Q: What is the target, and what does the starting design look like?

A: The target is a bacterial amino acid ABC transporter ATP-binding protein, and the binder is a nanobody. All structures and binding effects here are computational predictions, with no experimental measurements behind them.

Q: These are the sequences, each numbered sequentially along its chain.

Target: MEAIENHEDFNKGRCADHFSESEPILEIQHLGKKFGDNLVLLDIDFKTYPRDVICIIGASGSGKSTLLRCINMLETPSSGLVLHRGKHIPATGAHTADYRSKVGMVFQQFNLFSNLTVLDNCMLGLRKILKLPKNEARARSIKYLMKVGMAPYINAKPHQLSGGQQQRVAIARALSMEPEVLLFDEPTSALDPEMVGEVLDVMRALAKEGLTMIIVTHEMAFARDVSTRTVFMDQGIIVEDERPEVLFTRPREERTKEFLTRFMAH

Starting nanobody: QVQLQESGGGLVQPGGSLRLSCAASGSISSENLMGWYRQVPGKERELVATISSSGGTIFADSARGRFTISRGNAKNTVYLQMNNLKPEDTAVYYCWSVSLSINSKDTWGQGTQVTVSS

Modelled complex:
């Protein structure tokens, strides 16, 4: 990648370790992904450290969600490695299932089981994957449903909830597994505007508590104000990876400047 | 050391009432979620009711409308008022507490027996 060496800005995005206080929880090495002939991720190098709050921004089609899905192994990388605490995670196997229990995910479209109550949606992974006794699974689920403000609705089914309420339940479900990292794939993009604030407030509180988070989002104010790192992706690469105060005020890459100029004009 | 101490259990006739109390030690934060679970011998513990530090509550379906849960002014005591008791309410009732912090652990009391029989 001598072209990367000649493009200082591209290499700087990959070497943004200025927040690191420990070993990385997640490391992505030379990750590529294609669908048929369509190359979506080119060569991604990326590290996540404890307490990172990483917002991934970029245009539609830049590969942001594909990267997230490769990290949680919903999509199998075409090349490269995903490492968890230094250990390679293969595409399948018992170690991969254990890894998925430690890396939670919140989807744009909630993905709640429509035939299960709010409480049962939260309990499912605790019972089936973590094998917790029913009383322990229930107690933990109630704790996290209370944390996101969904206590009145534990016996409701998803169709009885607003999109914002469903997303807060999805967050509680993911939190109940007590993951090491929580991934958010455009968590507010499918919500009516009046519901977005409720979900962002929950996410803000989680960040303040030191939860490690990776968030694909178009909410630029959230990325600017809450993240510890903001990552700009374009055309399947990480263009810039910097502290938000640098990226949003003095971006080093022209592609980042052009993107922010269009977005900030709004 | 006992962090949660239940009291108020006993024998009562069907249709009767009992008030359970749970006193939390100073090591239990006033911000904790608190509540009650019950266990019939041979079965798993089940939710009865919970209350947050702000007063938000959850009830199991079996308790809704018959039981109320409240918290003392200093937030270190939790009460379960049980009305219109039925034989199926017979169980050991456990006080429960947890911080809402990510990854915090539950605390359980030793339990108090409630028996509903004629």
């Amino acid at each position: 990648m001598e072209a990367i060496e000649n493009h200082e800005d591209f290499n700087k995005g990959r070497c943004a370790d200025h927040f690191s206080e420990s070993e990385p929880i997640l490391e992505i090495q030379h990750l590529g992904k294609k669908f048929g002939d369509n190359l979506v991720l080119l060569d991604i190098d990326f590290k996540t450290y404890p307490r990172d709050v990483i917002c991934i921004i970029g245009a539609s089609g830049s590969g942001k969600s594909t990267l997230l899905r490769c990290i949680n192994m919903l999509e199998t990388p075409s090349s490269g490695l995903v490492l968890h605490r230094g250990k390679h995670i293969p595409a399948t196997g018992a170690h991969t299932a254990d890894y998925r229990s430690k890396v939670g995910m919140v989807f744009q479209q909630f993905n709640l089981f429509s035939n299960l109550t709010v409480l049962d949606n939260c309990m499912l992974g605790l019972r089936k994957i973590l094998k917790l006794p029913k009383n322990e699974a229930r107690a933990r689920s109630i704790k996290y449903l209370m944390k996101v403000g969904m206590a009145p609705y534990i016996n409701a089914k998803p169709h009885q909830l607003s999109g914002g309420q469903q997303q807060r339940v999805a967050i509680a479900r993911a939190l109940s597994m007590e993951p090491e990292v929580l991934l958010f794939d455009e968590p507010t993009s499918a919500l009516d505007p009046e519901m977005v604030g409720e979900v962002l407030d929950v996410m803000r509180a989680l960040a303040k508590e030191g939860l490690t988070m990776i968030i694909v989002t178009h909410e630029m104010a959230f990325a600017r104000d809450v993240s510890t790192r903001t990552v700009f992706m374009d055309q399947g690469i990480i263009v810039e990876d910097e502290r938000p105060e640098v990226l949003f005020t003095r971006p080093r890459e022209e592609r980042t400047k052009e993107f922010l100029t269009r977005f900030m004009a709004h | 050391q006992v962090q949660l101490q239940e009291s108020g259990g006993g024998l009562v006739q069907p249709g009767g009432s009992l008030r359970l109390s749970c006193a939390a030690s100073g090591s239990i934060s006033s911000e904790n979620l608190m509540g009650w679970y019950r266990q019939v011998p041979g079965k798993e513990r089940e939710l009865v009711a919970t209350i947050s530090s702000s007063g938000g509550t959850i009830f199991a379906d079996s308790a809704r409308g018959r039981f109320t849960i409240s918290r003392g002014n200093a937030k270190n005591t939790v009460y379960l008022q049980m009305n219109n008791l039925k034989p199926e309410d017979t169980a050991v009732y456990y006080c429960w507490s947890v911080s809402l912090s990510i990854n915090s652990k539950d605390t359980w009391g030793q339990g108090t027996q409630v028996t509903v029989s004629s």

How do they fit together?

A: The nanobody lies along a target helix bearing A139, I142, K143, Y144, M146 and K147. Its framework residues Y37 and L47 touch A139 and I142, CDR1 and CDR2 meet M146, and CDR3 runs past K143 toward L206, E209 and L211. This design is the first template, the best so far, on which each candidate is built.

Q: The nanobody's L100, in CDR3, packs against the target's K143 and M146, and its backbone hydrogen-bonds to K147. Would L100E be a gain or a loss for binding?

A: A large predicted loss, with no reliable pose. Glutamate might seem suited to the nearby lysines, but it probably cannot replace leucine's nonpolar packing.

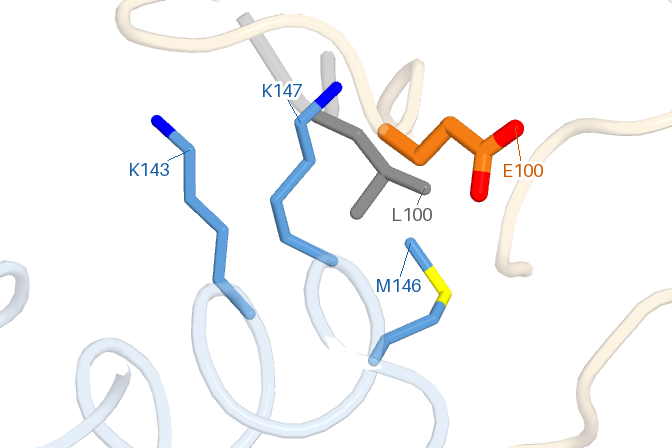
L100E beside the target's K143, M146 and K147, with the old side chain gray, the new one orange and target residues blue. Only one of the repeated predictions is pictured each time, with dashes for its possible hydrogen bonds; the text goes by what most predictions agree on, which may be fewer bonds.

Q: L33, in CDR1, rests on the target's M146. Would you expect L33Y to help the binder engage?

A: No, it should hinder engagement severely. No convincing complex emerges, perhaps because a rigid tyrosine ring needs more room than there is beside M146.

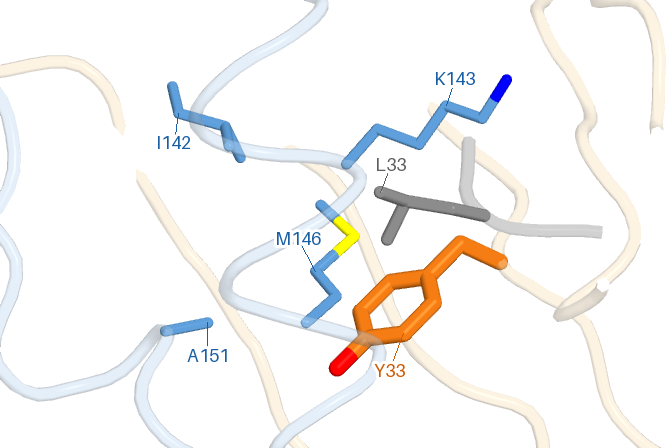
L33Y with the target's I142, K143, M146 and A151.

Q: S104, in CDR3, hydrogen-bonds to the target's K143 through both backbone and side chain. Should S104G be avoided?

A: Yes, predicted binding drops sharply, and the pose becomes uncertain. Glycine removes the hydroxyl and may also leave the loop too flexible.

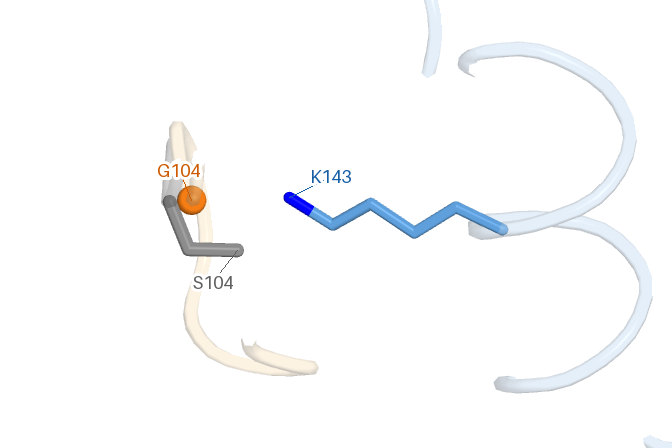
S104G with the target's K143.

Q: I102, in CDR3, lies against the target's L206, E209 and L211, with a backbone hydrogen bond to E209. Is I102L a gain or a loss?

A: A predicted gain. Leucine keeps those contacts and also reaches K147 and L175. Branching farther from the backbone seems to fit this largely hydrophobic patch better. The candidate becomes the template.

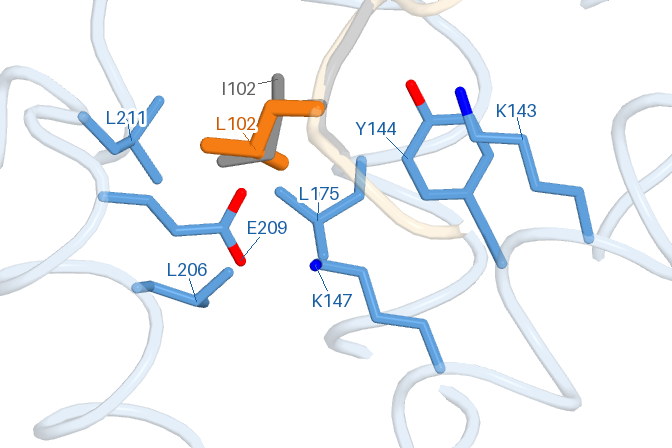
I102L among the target's K143, Y144, K147, L175, L206, E209 and L211.

Q: Would you expect L100R to help, replacing the leucine that touches the target's K143, M146 and K147?

A: No, it should greatly hinder engagement, and no trustworthy pose is found. A positive charge between lysines is probably unwelcome, but glutamate also fares badly, so losing leucine's fit may matter more.

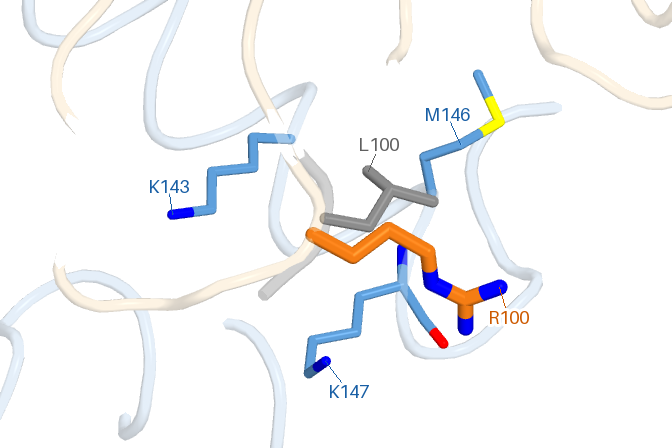
L100R laid onto the earlier design's pose, with the target's K143, M146 and K147.

Q: Should L100H, at that same spot by K143, M146 and K147, be avoided?

A: Yes, modelled binding falls steeply, again without a dependable pose. A flat, polar ring is probably a poor stand-in for leucine even when uncharged.

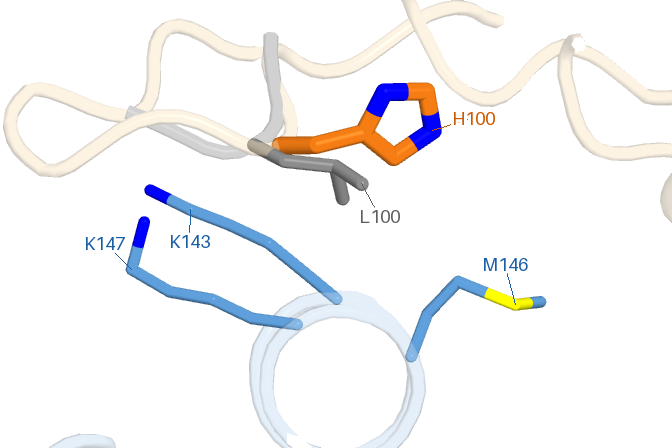
L100H overlaid on the earlier pose, beside the target's K143, M146 and K147.

Q: S101, in CDR3, makes a backbone hydrogen bond to the target's K143. Would S101M be a gain or a loss?

A: A predicted loss, though milder than those at position 100. The hydrogen bond survives and methionine adds packing against E209, so the contacts do not explain the decline.

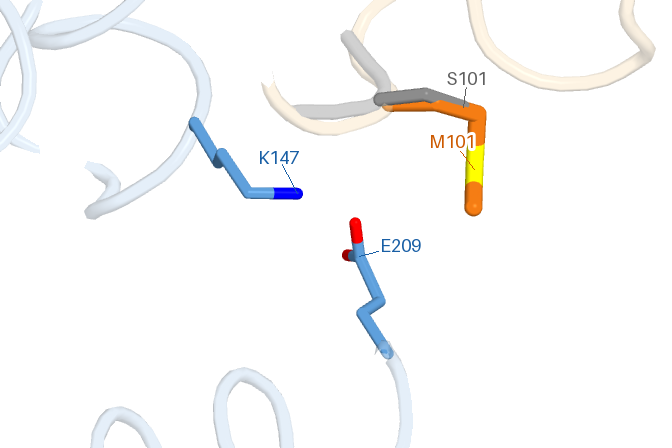
S101M with the target's K147 and E209.

Q: The template's L102 touches the target's K147, L175, L206, E209 and L211, and hydrogen-bonds to E209 through its backbone. Would you expect L102T to help?

A: No, it should hinder engagement. The nanobody adopts a different pose, where threonine only grazes A139. It is likely too short and polar to anchor the loop in the leucine-rich patch.

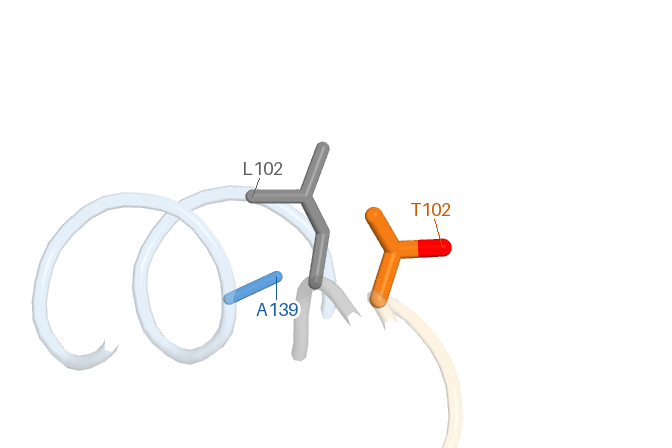
L102T near the target's A139, with the old binder laid onto the new pose.

Q: L100E comes up again, now on the template carrying L102, where L100 still contacts the target's K143, M146 and K147. Should it be avoided here?

A: Yes, predicted binding again drops sharply, with no settled pose. The improved packing at 102 apparently cannot make up for losing L100.

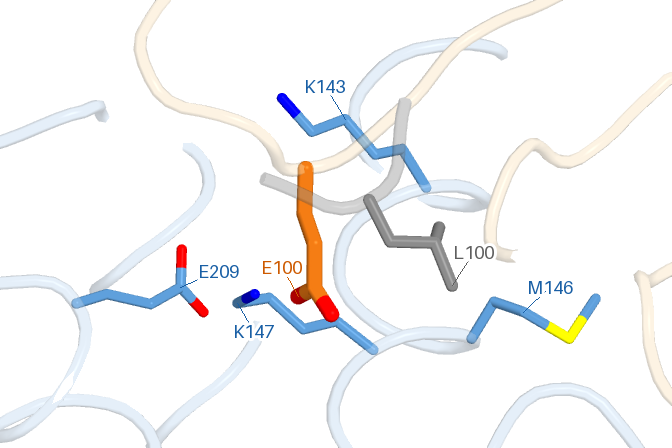
L100E superimposed on the earlier pose, with the target's K143, M146, K147 and E209.

Q: Would L100Y, putting a large aromatic where leucine meets K143, M146 and K147, be a gain or a loss?

A: A large predicted loss, and the nanobody cannot be placed reliably. Tyrosine offers plenty of nonpolar surface, which suggests that shape matters here too.

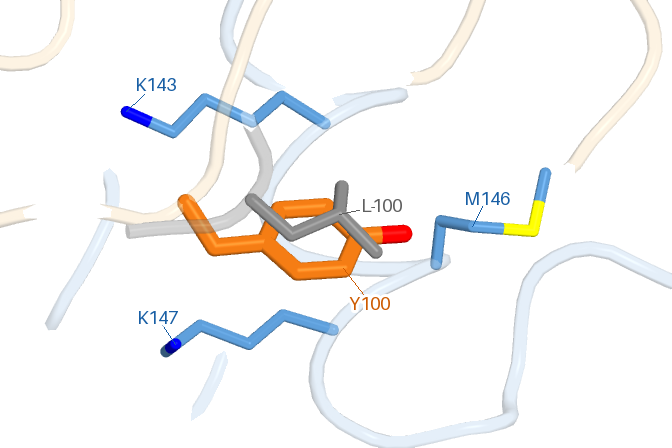
L100Y laid onto the earlier pose, next to the target's K143, M146 and K147.

Q: V98, in CDR3, packs against the target's K143. Would you expect V98Y to help?

A: No, it should hinder engagement badly. No credible complex is modelled, so there are no contacts to explain why. Tyrosine's particular shape or its hydroxyl may be at fault.

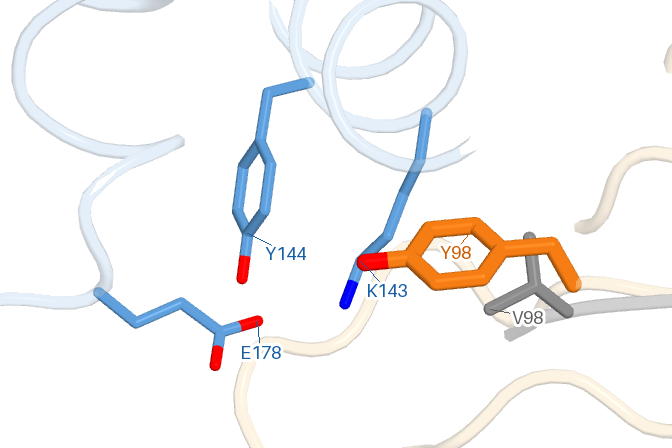
V98Y overlaid on the earlier pose, with the target's K143, Y144 and E178.

Q: N103, in CDR3, touches the target's E178 and makes a backbone hydrogen bond to Y144. Should N103H be avoided?

A: Yes, predicted binding drops a long way. Histidine keeps both interactions, but the neighboring L102 loses touch with the target's L175. The ring may nudge the loop out of place, though that small change hardly explains so large a fall.

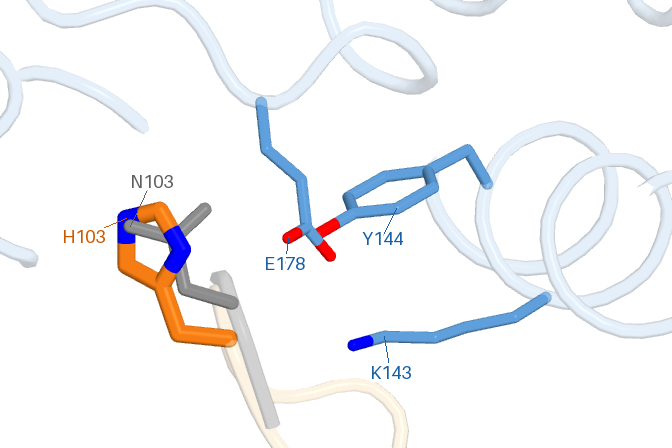
N103H with the target's K143, Y144 and E178.

Q: Back at V98, which rests on the target's K143, would V98W be a gain or a loss?

A: A large predicted gain. Tryptophan packs against K143, Y144 and K147, and the pose shifts. In the framework, E44 now touches the target's N135 and hydrogen-bonds to the backbone of E136, while L47 reaches A139. The nanobody's R45, S52 and W96 give up contacts with N135, M146 and A139, respectively.

Since tyrosine fares so poorly, an aromatic ring alone is not enough. The broader indole probably spans the lysines' hydrocarbon stems and Y144 in a way tyrosine cannot. This candidate is the new template.

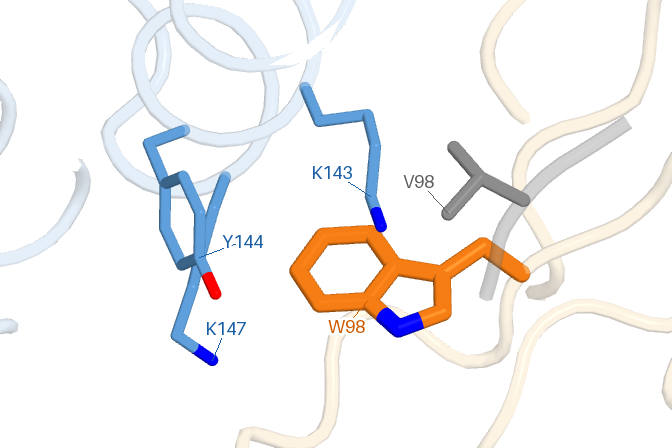
V98W with the target's K143, Y144 and K147.

Q: In this template, L100 packs against the target's K147 and hydrogen-bonds to it through the backbone. Would you expect L100I to help?

A: No, it should hinder engagement greatly. Isoleucine still touches K147, but the hydrogen bond disappears, as do those from the nanobody's E44 to E136 and F59 to R138. Branching next to the backbone may distort the loop. Together with the other substitutions here, this points to a need for leucine's exact shape.

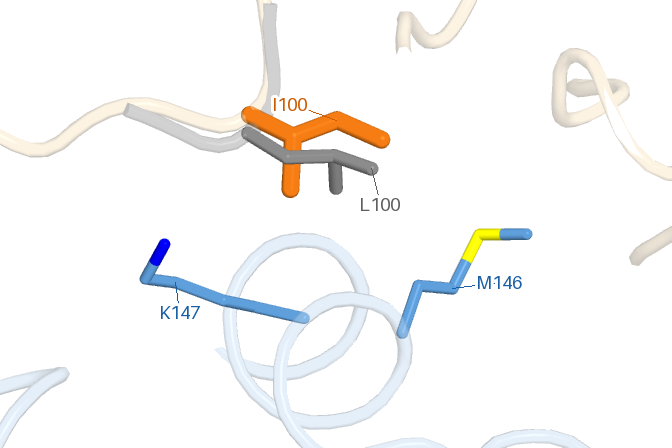
L100I with the target's M146 and K147.

Q: G56, in CDR2, only brushes the target's M146. Should G56V be avoided?

A: No, it boosts predicted binding. Valine packs against M146 and P152, plausibly filling a nonpolar space that glycine leaves empty. The nanobody's T50 and I58 lose contact with M146, while L100 regains it and L102 packs against E209 again. The mutation joins the template.

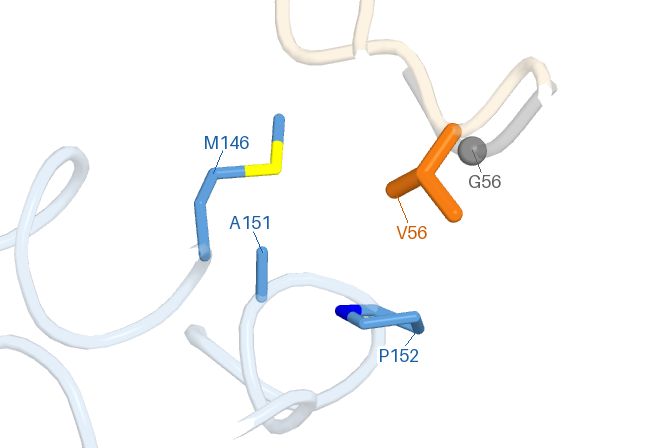
G56V with the target's M146, A151 and P152.

Q: Which design is best overall?

A: The one carrying I102L, V98W and G56V. Its interface is modelled with confidence, and it is predicted to bind far better than the start.

Final nanobody: QVQLQESGGGLVQPGGSLRLSCAASGSISSENLMGWYRQVPGKERELVATISSSGVTIFADSARGRFTISRGNAKNTVYLQMNNLKPEDTAVYYCWSWSLSLNSKDTWGQGTQVTVSS

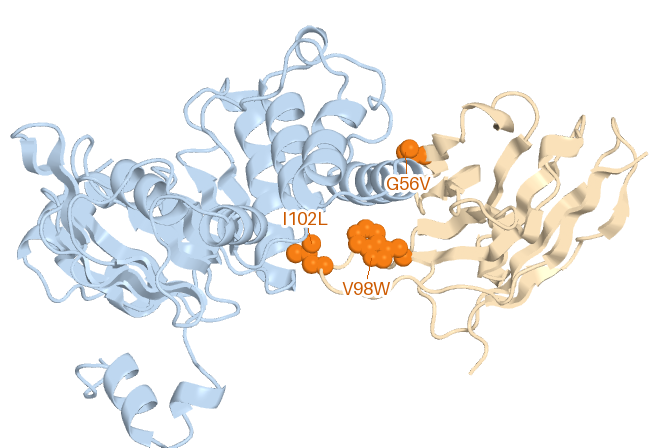
The whole final complex, with the target pale blue, the binder pale orange and side chains that differ from the start as orange spheres.

Q: What does this target want from a binder?

A: The predictions favor closely fitted nonpolar side chains along the helix around K143, M146 and K147. In the nanobody's CDR3, that means tryptophan at 98 against K143 and Y144, leucine at 100 against M146 and K147, and leucine at 102 against L206 and L211. Both leucines also make backbone hydrogen bonds, to K147 and E209 respectively. Valine at 56 and leucine at 33 cover M146.

Around this core, the nanobody's Y37, L47 and I58 cover the surface from A139 to I154, E44 and F59 hydrogen-bond to N135, E136 and R138, and D106 forms a salt bridge with K143, although none of these is probed by mutation.

The predictions also favor keeping the small polar S101, N103 and S104. They argue against tyrosine at 33 or 98, threonine at 102, and charged, aromatic or beta-branched replacements at 100. Even near lysines, this surface seems to reward the shape of a side chain more than a complementary charge.